# Editing a minibinder against a LysR-family regulator

The target is a LysR-family transcriptional regulator from Bacillaceae, possibly just one domain of it.

Target sequence: MHMEELETFIVLAREKNFTRTATKRSLSQPTVSVHIKNLENEFATSLIQRTTKRVHLTPEGELFYEHALKIWNQYQQLQEHLYQKKQTASGLIRVGASFTIGEYLLPEVIAILQKQYEQLDFYVTIGNTEKIIDSVRRLEVDIGLVEGSNYTKDVLQTSFKEDRLVIVCSPEYETNFKNLADLHHHKWVIREEGSGTRQYFDHLVQSNEIQVKSTLVISSTQGIKNSVTNGLGLALLSEATIKEELAHGTLKMVPIESLYEKRDFSYVLTKGSQLNRNTQLLIDTLTKIDR

Starting binder: GKYFVLRPNEEITIHLHIRREGDKVRVDGELELERRDGDEVEKETYAFEIPLPAEGLTEEELARAIRRIIGNLLFKALRRLN

In silico complex, binder last:
Amino acid sequence: MHMEELETFIVLAREKNFTRTATKRSLSQPTVSVHIKNLENEFATSLIQRTTKRVHLTPEGELFYEHALKIWNQYQQLQEHLYQKKQTASGLIRVGASFTIGEYLLPEVIAILQKQYEQLDFYVTIGNTEKIIDSVRRLEVDIGLVEGSNYTKDVLQTSFKEDRLVIVCSPEYETNFKNLADLHHHKWVIREEGSGTRQYFDHLVQSNEIQVKSTLVISSTQGIKNSVTNGLGLALLSEATIKEELAHGTLKMVPIESLYEKRDFSYVLTKGSQLNRNTQLLIDTLTKIDR
Amino acid sequence: GKYFVLRPNEEITIHLHIRREGDKVRVDGELELERRDGDEVEKETYAFEIPLPAEGLTEEELARAIRRIIGNLLFKALRRLN
Repeated sequence: MHMEELETFIVLAREKNFTRTATKRSLSQPTVSVHIKNLENEFATSLIQRTTKRVHLTPEGELFYEHALKIWNQYQQLQEHLYQKKQTASGLIRVGASFTIGEYLLPEVIAILQKQYEQLDFYVTIGNTEKIIDSVRRLEVDIGLVEGSNYTKDVLQTSFKEDRLVIVCSPEYETNFKNLADLHHHKWVIREEGSGTRQYFDHLVQSNEIQVKSTLVISSTQGIKNSVTNGLGLALLSEATIKEELAHGTLKMVPIESLYEKRDFSYVLTKGSQLNRNTQLLIDTLTKIDR
Repeated sequence: GKYFVLRPNEEITIHLHIRREGDKVRVDGELELERRDGDEVEKETYAFEIPLPAEGLTEEELARAIRRIIGNLLFKALRRLN
């Protein structure tokens, strides 16, 4: 078995597309096919099944993929460990993140590490929380970054920073907010159905019986910030995503503290995984960022 | 409308590869859109490559650049879903 062929299989299992695999591996499509055939011959089993419209793993291919990820991870750790004896850092960090963390926290972490350790490469997956937890379980990422708690099956979760969802308005907004009664009859700028932030908004309104005057749905966090800055209404946003706007005074926080639930940003690791140095560097950076 | 919504049968995932190449930080990325229609799962992929000058950028400037790339991908995906 050649590690090059193993890598090709791993990419094909993720892409489920021979052409994209060839592109990502810088190989021809016939070479990708040869790599897969060689693995199938060596293990005397079919790993890939092609139907009329798509490529997918056989049951044996799924088993092979799980073990291939472990083998590949150990191979990369060996290379990294030998290099790390020179008191520097190099190699790949595979990190998964929720949309909030991936958009607003992770770029700072990557920038810090990239400036300090120019030989570090980052593979980043940003998706919904369930996708990220599954990627950690399947060892497709080294570490996952998520909000909330109780992702208990087959992962270890450690809090690294507090966050909360807060209500914001324009600094020119006319209402003097003192208590819950002052939240009635406003326009709100909200996320689309299915977003986690929308779910918190719906809960907030329902639980406190807030009378909403109207809603404007905007499907991006930056779009919501721009709309609120221009006085189009109130919004519920992660405090971590608005630190610059609060500092510069382009948004202000509605000061009704009793409404605001704290939540944790957490990192998640596969149970039993040995923590490599690159992942530890990322964790150290996460726990030291003042955000 | 003027806004974009993920449907219950739709899921997006962003993949980025961020690394140093010479005096530049290179960001290869793709956004995957999955749609479930009964037993079928369709994937659409939108790929891009953006070289960023690493030389001359502060940590804050590099962080903003990476964040902007991610935000643009999310905006583009939501436009195509609607």

Nothing here was measured: the structures and all effects on binding are a model's predictions.

## 1. L16I

Leu16, in the binder's first strand, pairs backbones with target Val124 and rests against it. What happens if the side chain branches closer to the backbone?

Prediction: The mutant scores about level with the starting design, which remains the running best. Ile16 keeps the backbone hydrogen bond but loses the packing, perhaps offset by new contacts from binder Ile14 and Ile18.

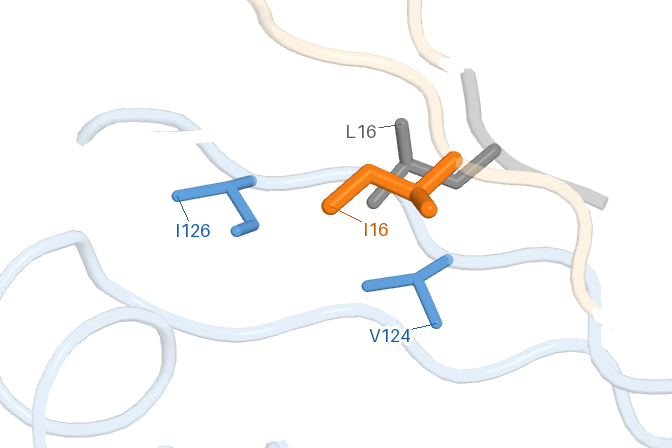
L16I beside target Val124 and Ile126, with the old side chain gray, the new one orange and target residues blue. The close-ups each come from a single predicted structure, whose polar contacts are dashed; a bond that most other predictions lack is treated as absent in the text.

## 2. I70A

Ile70, on the binder's helix, lies against target Glu103 and Ile126. Can a methyl group do the same job?

Prediction: The modelled interaction gets weaker, so Ile70 stays. Alanine makes no lasting contact with the target, probably because it is too short to reach.

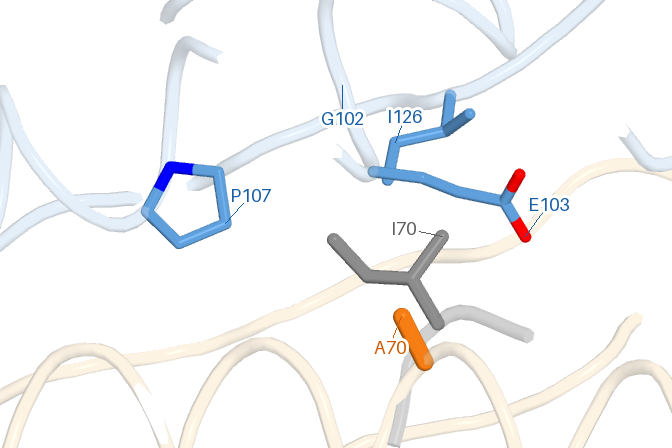
I70A with target Gly102, Glu103, Pro107 and Ile126.

## 3. E30P

Glu30, in the binder's second strand, has no consistent contact with the target. How does proline fare here?

Prediction: The mutant scores far below the running best and is dropped. No reliable bound arrangement emerges. Proline restricts the backbone and lacks an amide hydrogen, so it may disrupt the binder's own sheet.

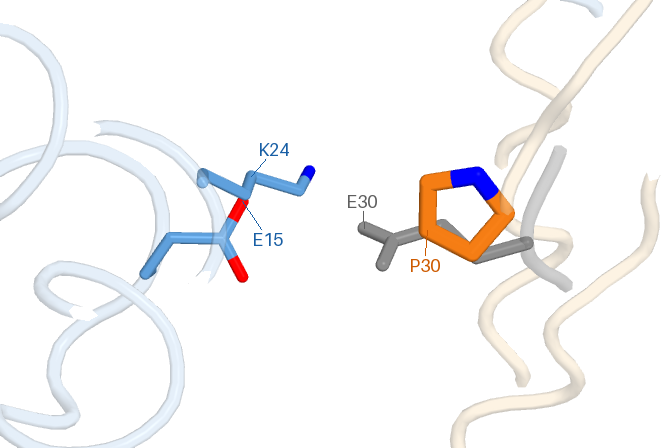
E30P overlaid on the earlier design's pose, with target Glu15 and Lys24.

## 4. G71Y

Gly71, in the binder's helix, only grazes target Glu103. What does an aromatic ring do in its place?

Prediction: The modelled interface deteriorates sharply, and glycine stays. The mutant cannot be placed on the target with confidence. Plausibly, the helix sits too close here to leave room for tyrosine.

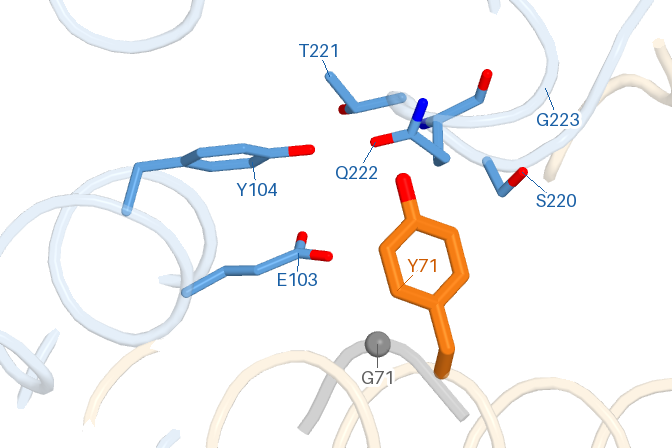
G71Y overlaid on the earlier design's pose, with target Glu103, Tyr104 and Ser220 through Gly223.

## 5. F4Y

Phe4, in the binder's N-terminal loop, hydrogen-bonds through its backbone to target Ser219. Does adding a hydroxyl to the ring matter?

Prediction: The mutant is a better predicted binder and becomes the running best. Tyr4 merely brushes target Val217 and Ile218, and the Ser219 bond is no longer seen. These contacts do not explain the gain.

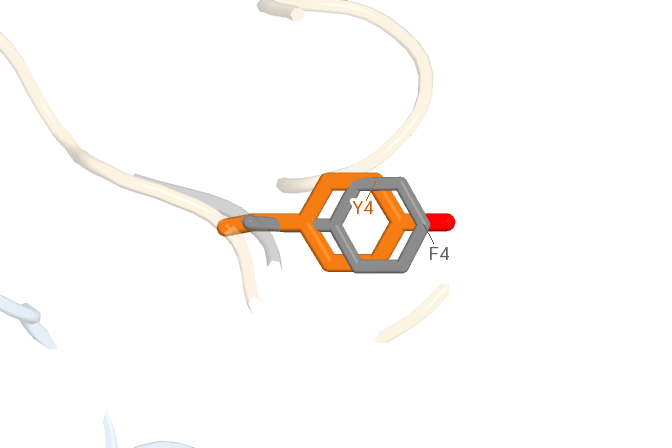
F4Y with the old binder overlaid on the new pose, and no target residue near enough to draw.

## 6. I14V

Binder Ile14, in the first strand, pairs backbones with target Ile126. What follows from trimming one carbon?

Prediction: This edit is expected to reduce affinity and is left behind. Val14 retains the hydrogen bond, so the contacts offer no clear cause. The smaller side chain might fill the nonpolar space less well.

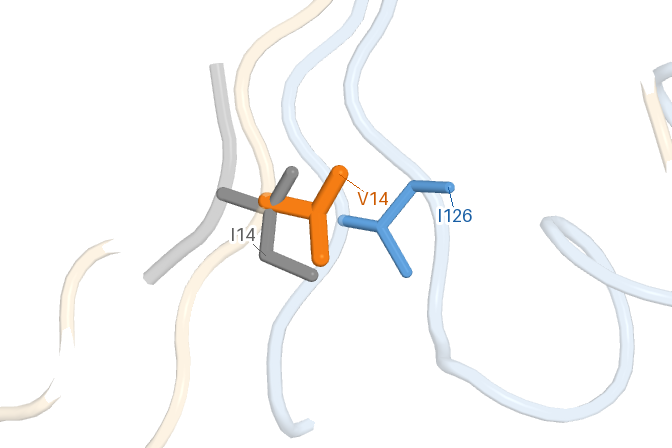
I14V next to target Ile126.

## 7. E59V

Glu59, on the binder's helix, leans on target Ile112 and Lys115. How does a small hydrophobic residue compare?

Prediction: The modelled interaction is essentially unchanged, and Glu59 is retained. Valine touches both residues and adds target Ala111, while some helix contacts elsewhere disappear. The negative charge appears dispensable, even beside a lysine.

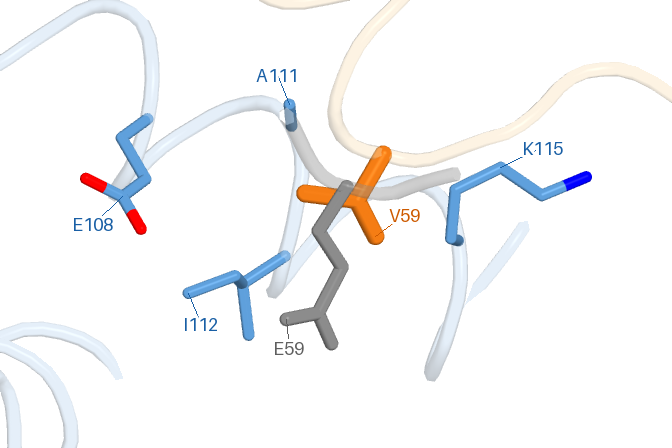
E59V with target Glu108, Ala111, Ile112 and Lys115.

## 8. T13S

In the running best, first-strand Thr13 only skims target Thr125, Ile126 and Lys131. What if it loses its methyl group?

Prediction: The mutant scores below the running best and is set aside. Ser13 nevertheless packs against target Lys131, which also gains a salt bridge to binder Glu34. Serine's lower preference for strands may outweigh these contacts.

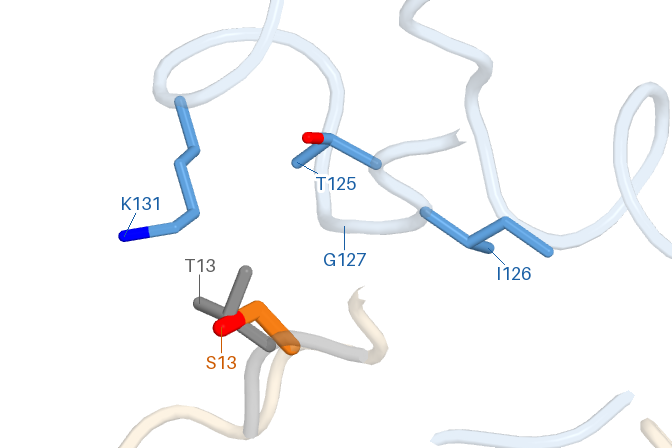
T13S with target Thr125, Ile126, Gly127 and Lys131.

## 9. L16Y

Binder Leu16 still contacts target Val124 through both backbone hydrogen bonding and packing. What does a larger, aromatic residue do?

Prediction: The modelled interface neither improves nor deteriorates appreciably, so leucine stays. Tyr16 keeps both interactions and also reaches target Ile110 and Ile126. With isoleucine also tolerated, the backbone pairing seems to matter more than exact side-chain shape.

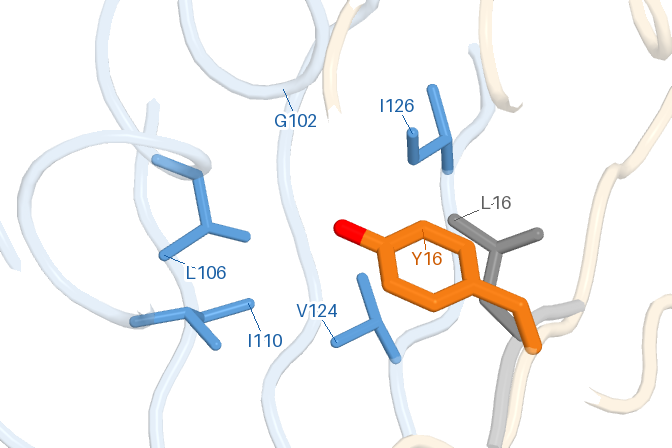
L16Y with target Gly102, Leu106, Ile110, Val124 and Ile126.

## 10. I18F

Further along that strand, binder Ile18 pairs backbones with target Phe122 and nestles against Ile110. How does a ring fare at this position?

Prediction: The mutant is a poorer predicted binder, and Ile18 remains. Phe18 adds packing against target Phe122 and Val124, but binder Leu16 loses its packing on Val124, and binder Ile12 leaves target Phe99. The ring may crowd its neighbours out of position.

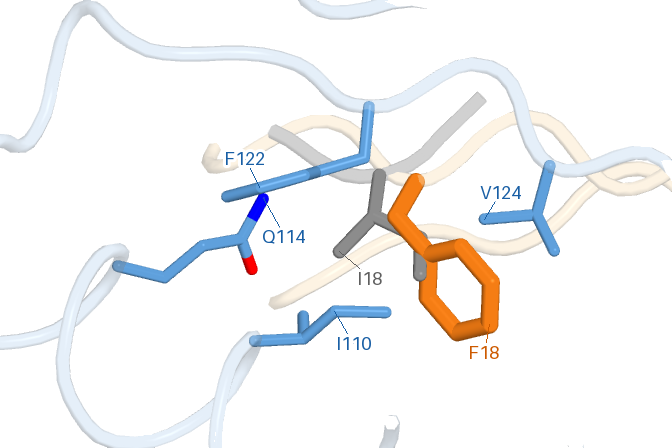
I18F with target Ile110, Gln114, Phe122 and Val124.

## 11. I12V

Ile12, early in the binder's first strand, sits against target Phe99. Does shortening it make a difference?

Prediction: Expected affinity is about the same, and the edit is not carried forward. Val12 still meets Phe99, suggesting that either branched hydrophobic side chain can cover this spot.

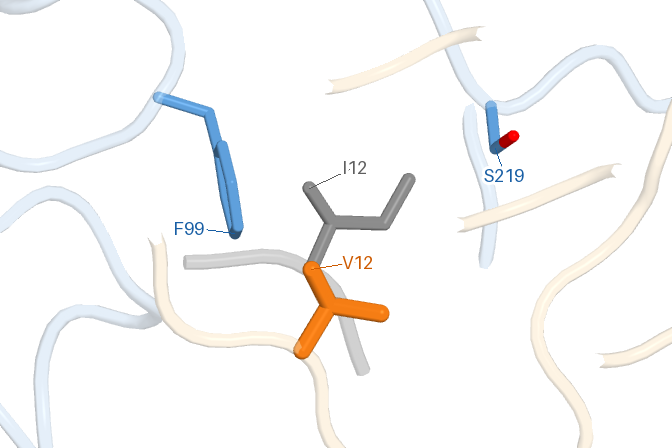
I12V with target Phe99 and Ser219.

## 12. G1A

Gly1, at the binder's N-terminus, makes no persistent target contact. What does an added methyl group do?

Prediction: The modelled interaction weakens, so Gly1 is kept. Ala1 does not engage the target either, and distant binder residues actually gain contacts with target Lys115. The contacts leave this result unexplained.

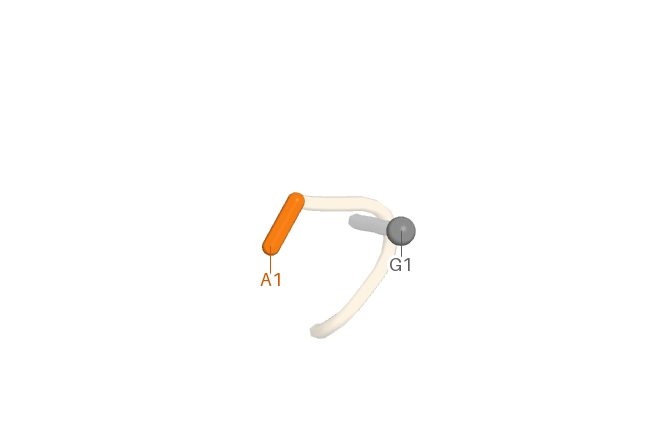
G1A with the old binder overlaid on the new pose, and no target residue within drawing range.

## 13. H15F

Binder His15, in the first strand, hydrogen-bonds to target Thr125 and packs against it. What happens with a ring that cannot form that bond?

Prediction: The edit is expected to enhance affinity, and it joins F4Y in the running best. Phe15 lies against target Thr125 and Arg14, while binder Tyr4 gains backbone pairing with target Ser219. A nonpolar surface may suit this site better than histidine's polar ring.

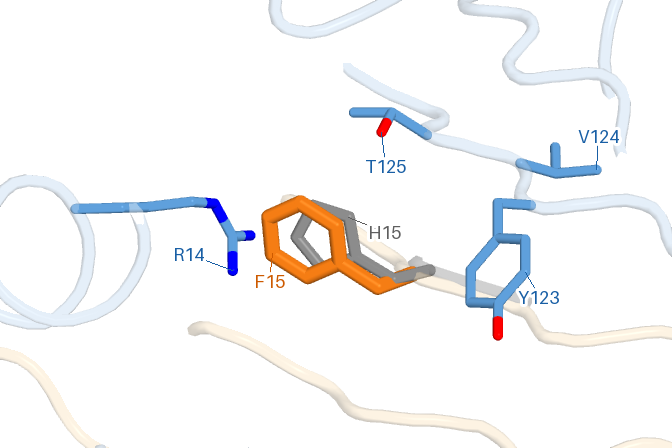
H15F with target Arg14, Tyr123, Val124 and Thr125.

## 14. F15L

Binder Phe15 now spans target Arg14 and Thr125. What if an aliphatic side chain replaces it?

Prediction: The mutant scores roughly alongside the running best, which keeps Phe15. Leu15 holds on to Thr125 but loses Arg14, and binder His17 gains a hydrogen bond to target Tyr123. Hydrophobic cover of Thr125 therefore seems more important than an aromatic contact with arginine.

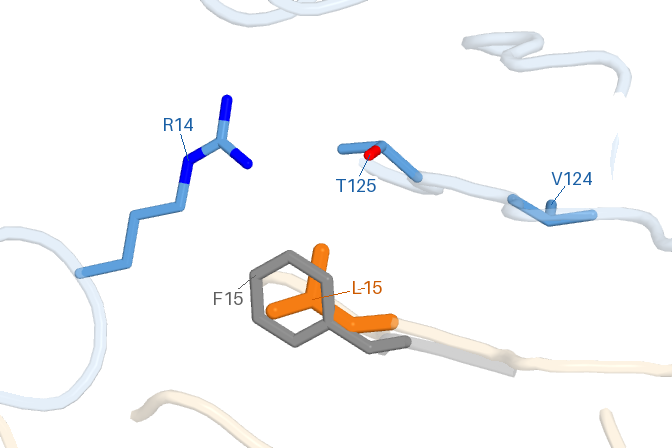
F15L with target Arg14, Val124 and Thr125.

## What this target wants from a binder

The best design overall is F4Y/H15F, a far better predicted binder than the start, with a confidently modelled interface.

Final binder: GKYYVLRPNEEITIFLHIRREGDKVRVDGELELERRDGDEVEKETYAFEIPLPAEGLTEEELARAIRRIIGNLLFKALRRLN

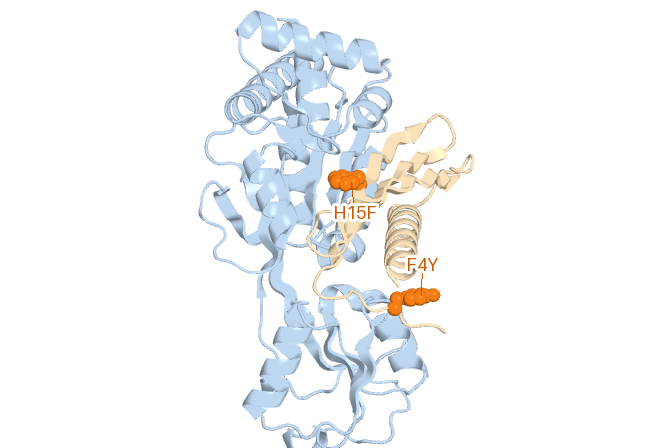
The final complex, with the target pale blue, the binder pale orange and side chains that differ from the start shown as orange spheres.

The predictions favor a binder strand whose positions 14, 16 and 18 pair backbones with target Ile126, Val124 and Phe122. Along it, they prefer threonine to serine at 13, isoleucine to valine at 14, and isoleucine to phenylalanine at 18. Position 15 does best with a hydrophobic side chain over target Thr125, either phenylalanine or leucine. Position 16 accepts leucine, isoleucine or tyrosine, and position 12 accepts isoleucine or valine against target Phe99.

The binder's helix supplies another contact surface, where Leu62, Ile66, Ile70 and Leu74 cover target residues including Ala111, Ile110, Ile126 and Phe99. Of these, only position 70 was varied, and it appears to need hydrophobic bulk. Position 59 tolerates glutamate or valine. In the N-terminal loop, tyrosine is favored over phenylalanine at 4 and glycine over alanine at 1, for unclear reasons.

Above all, the predictions argue against proline at strand position 30 and a bulky ring in place of binder Gly71. They also caution that extra contacts alone need not make a better design.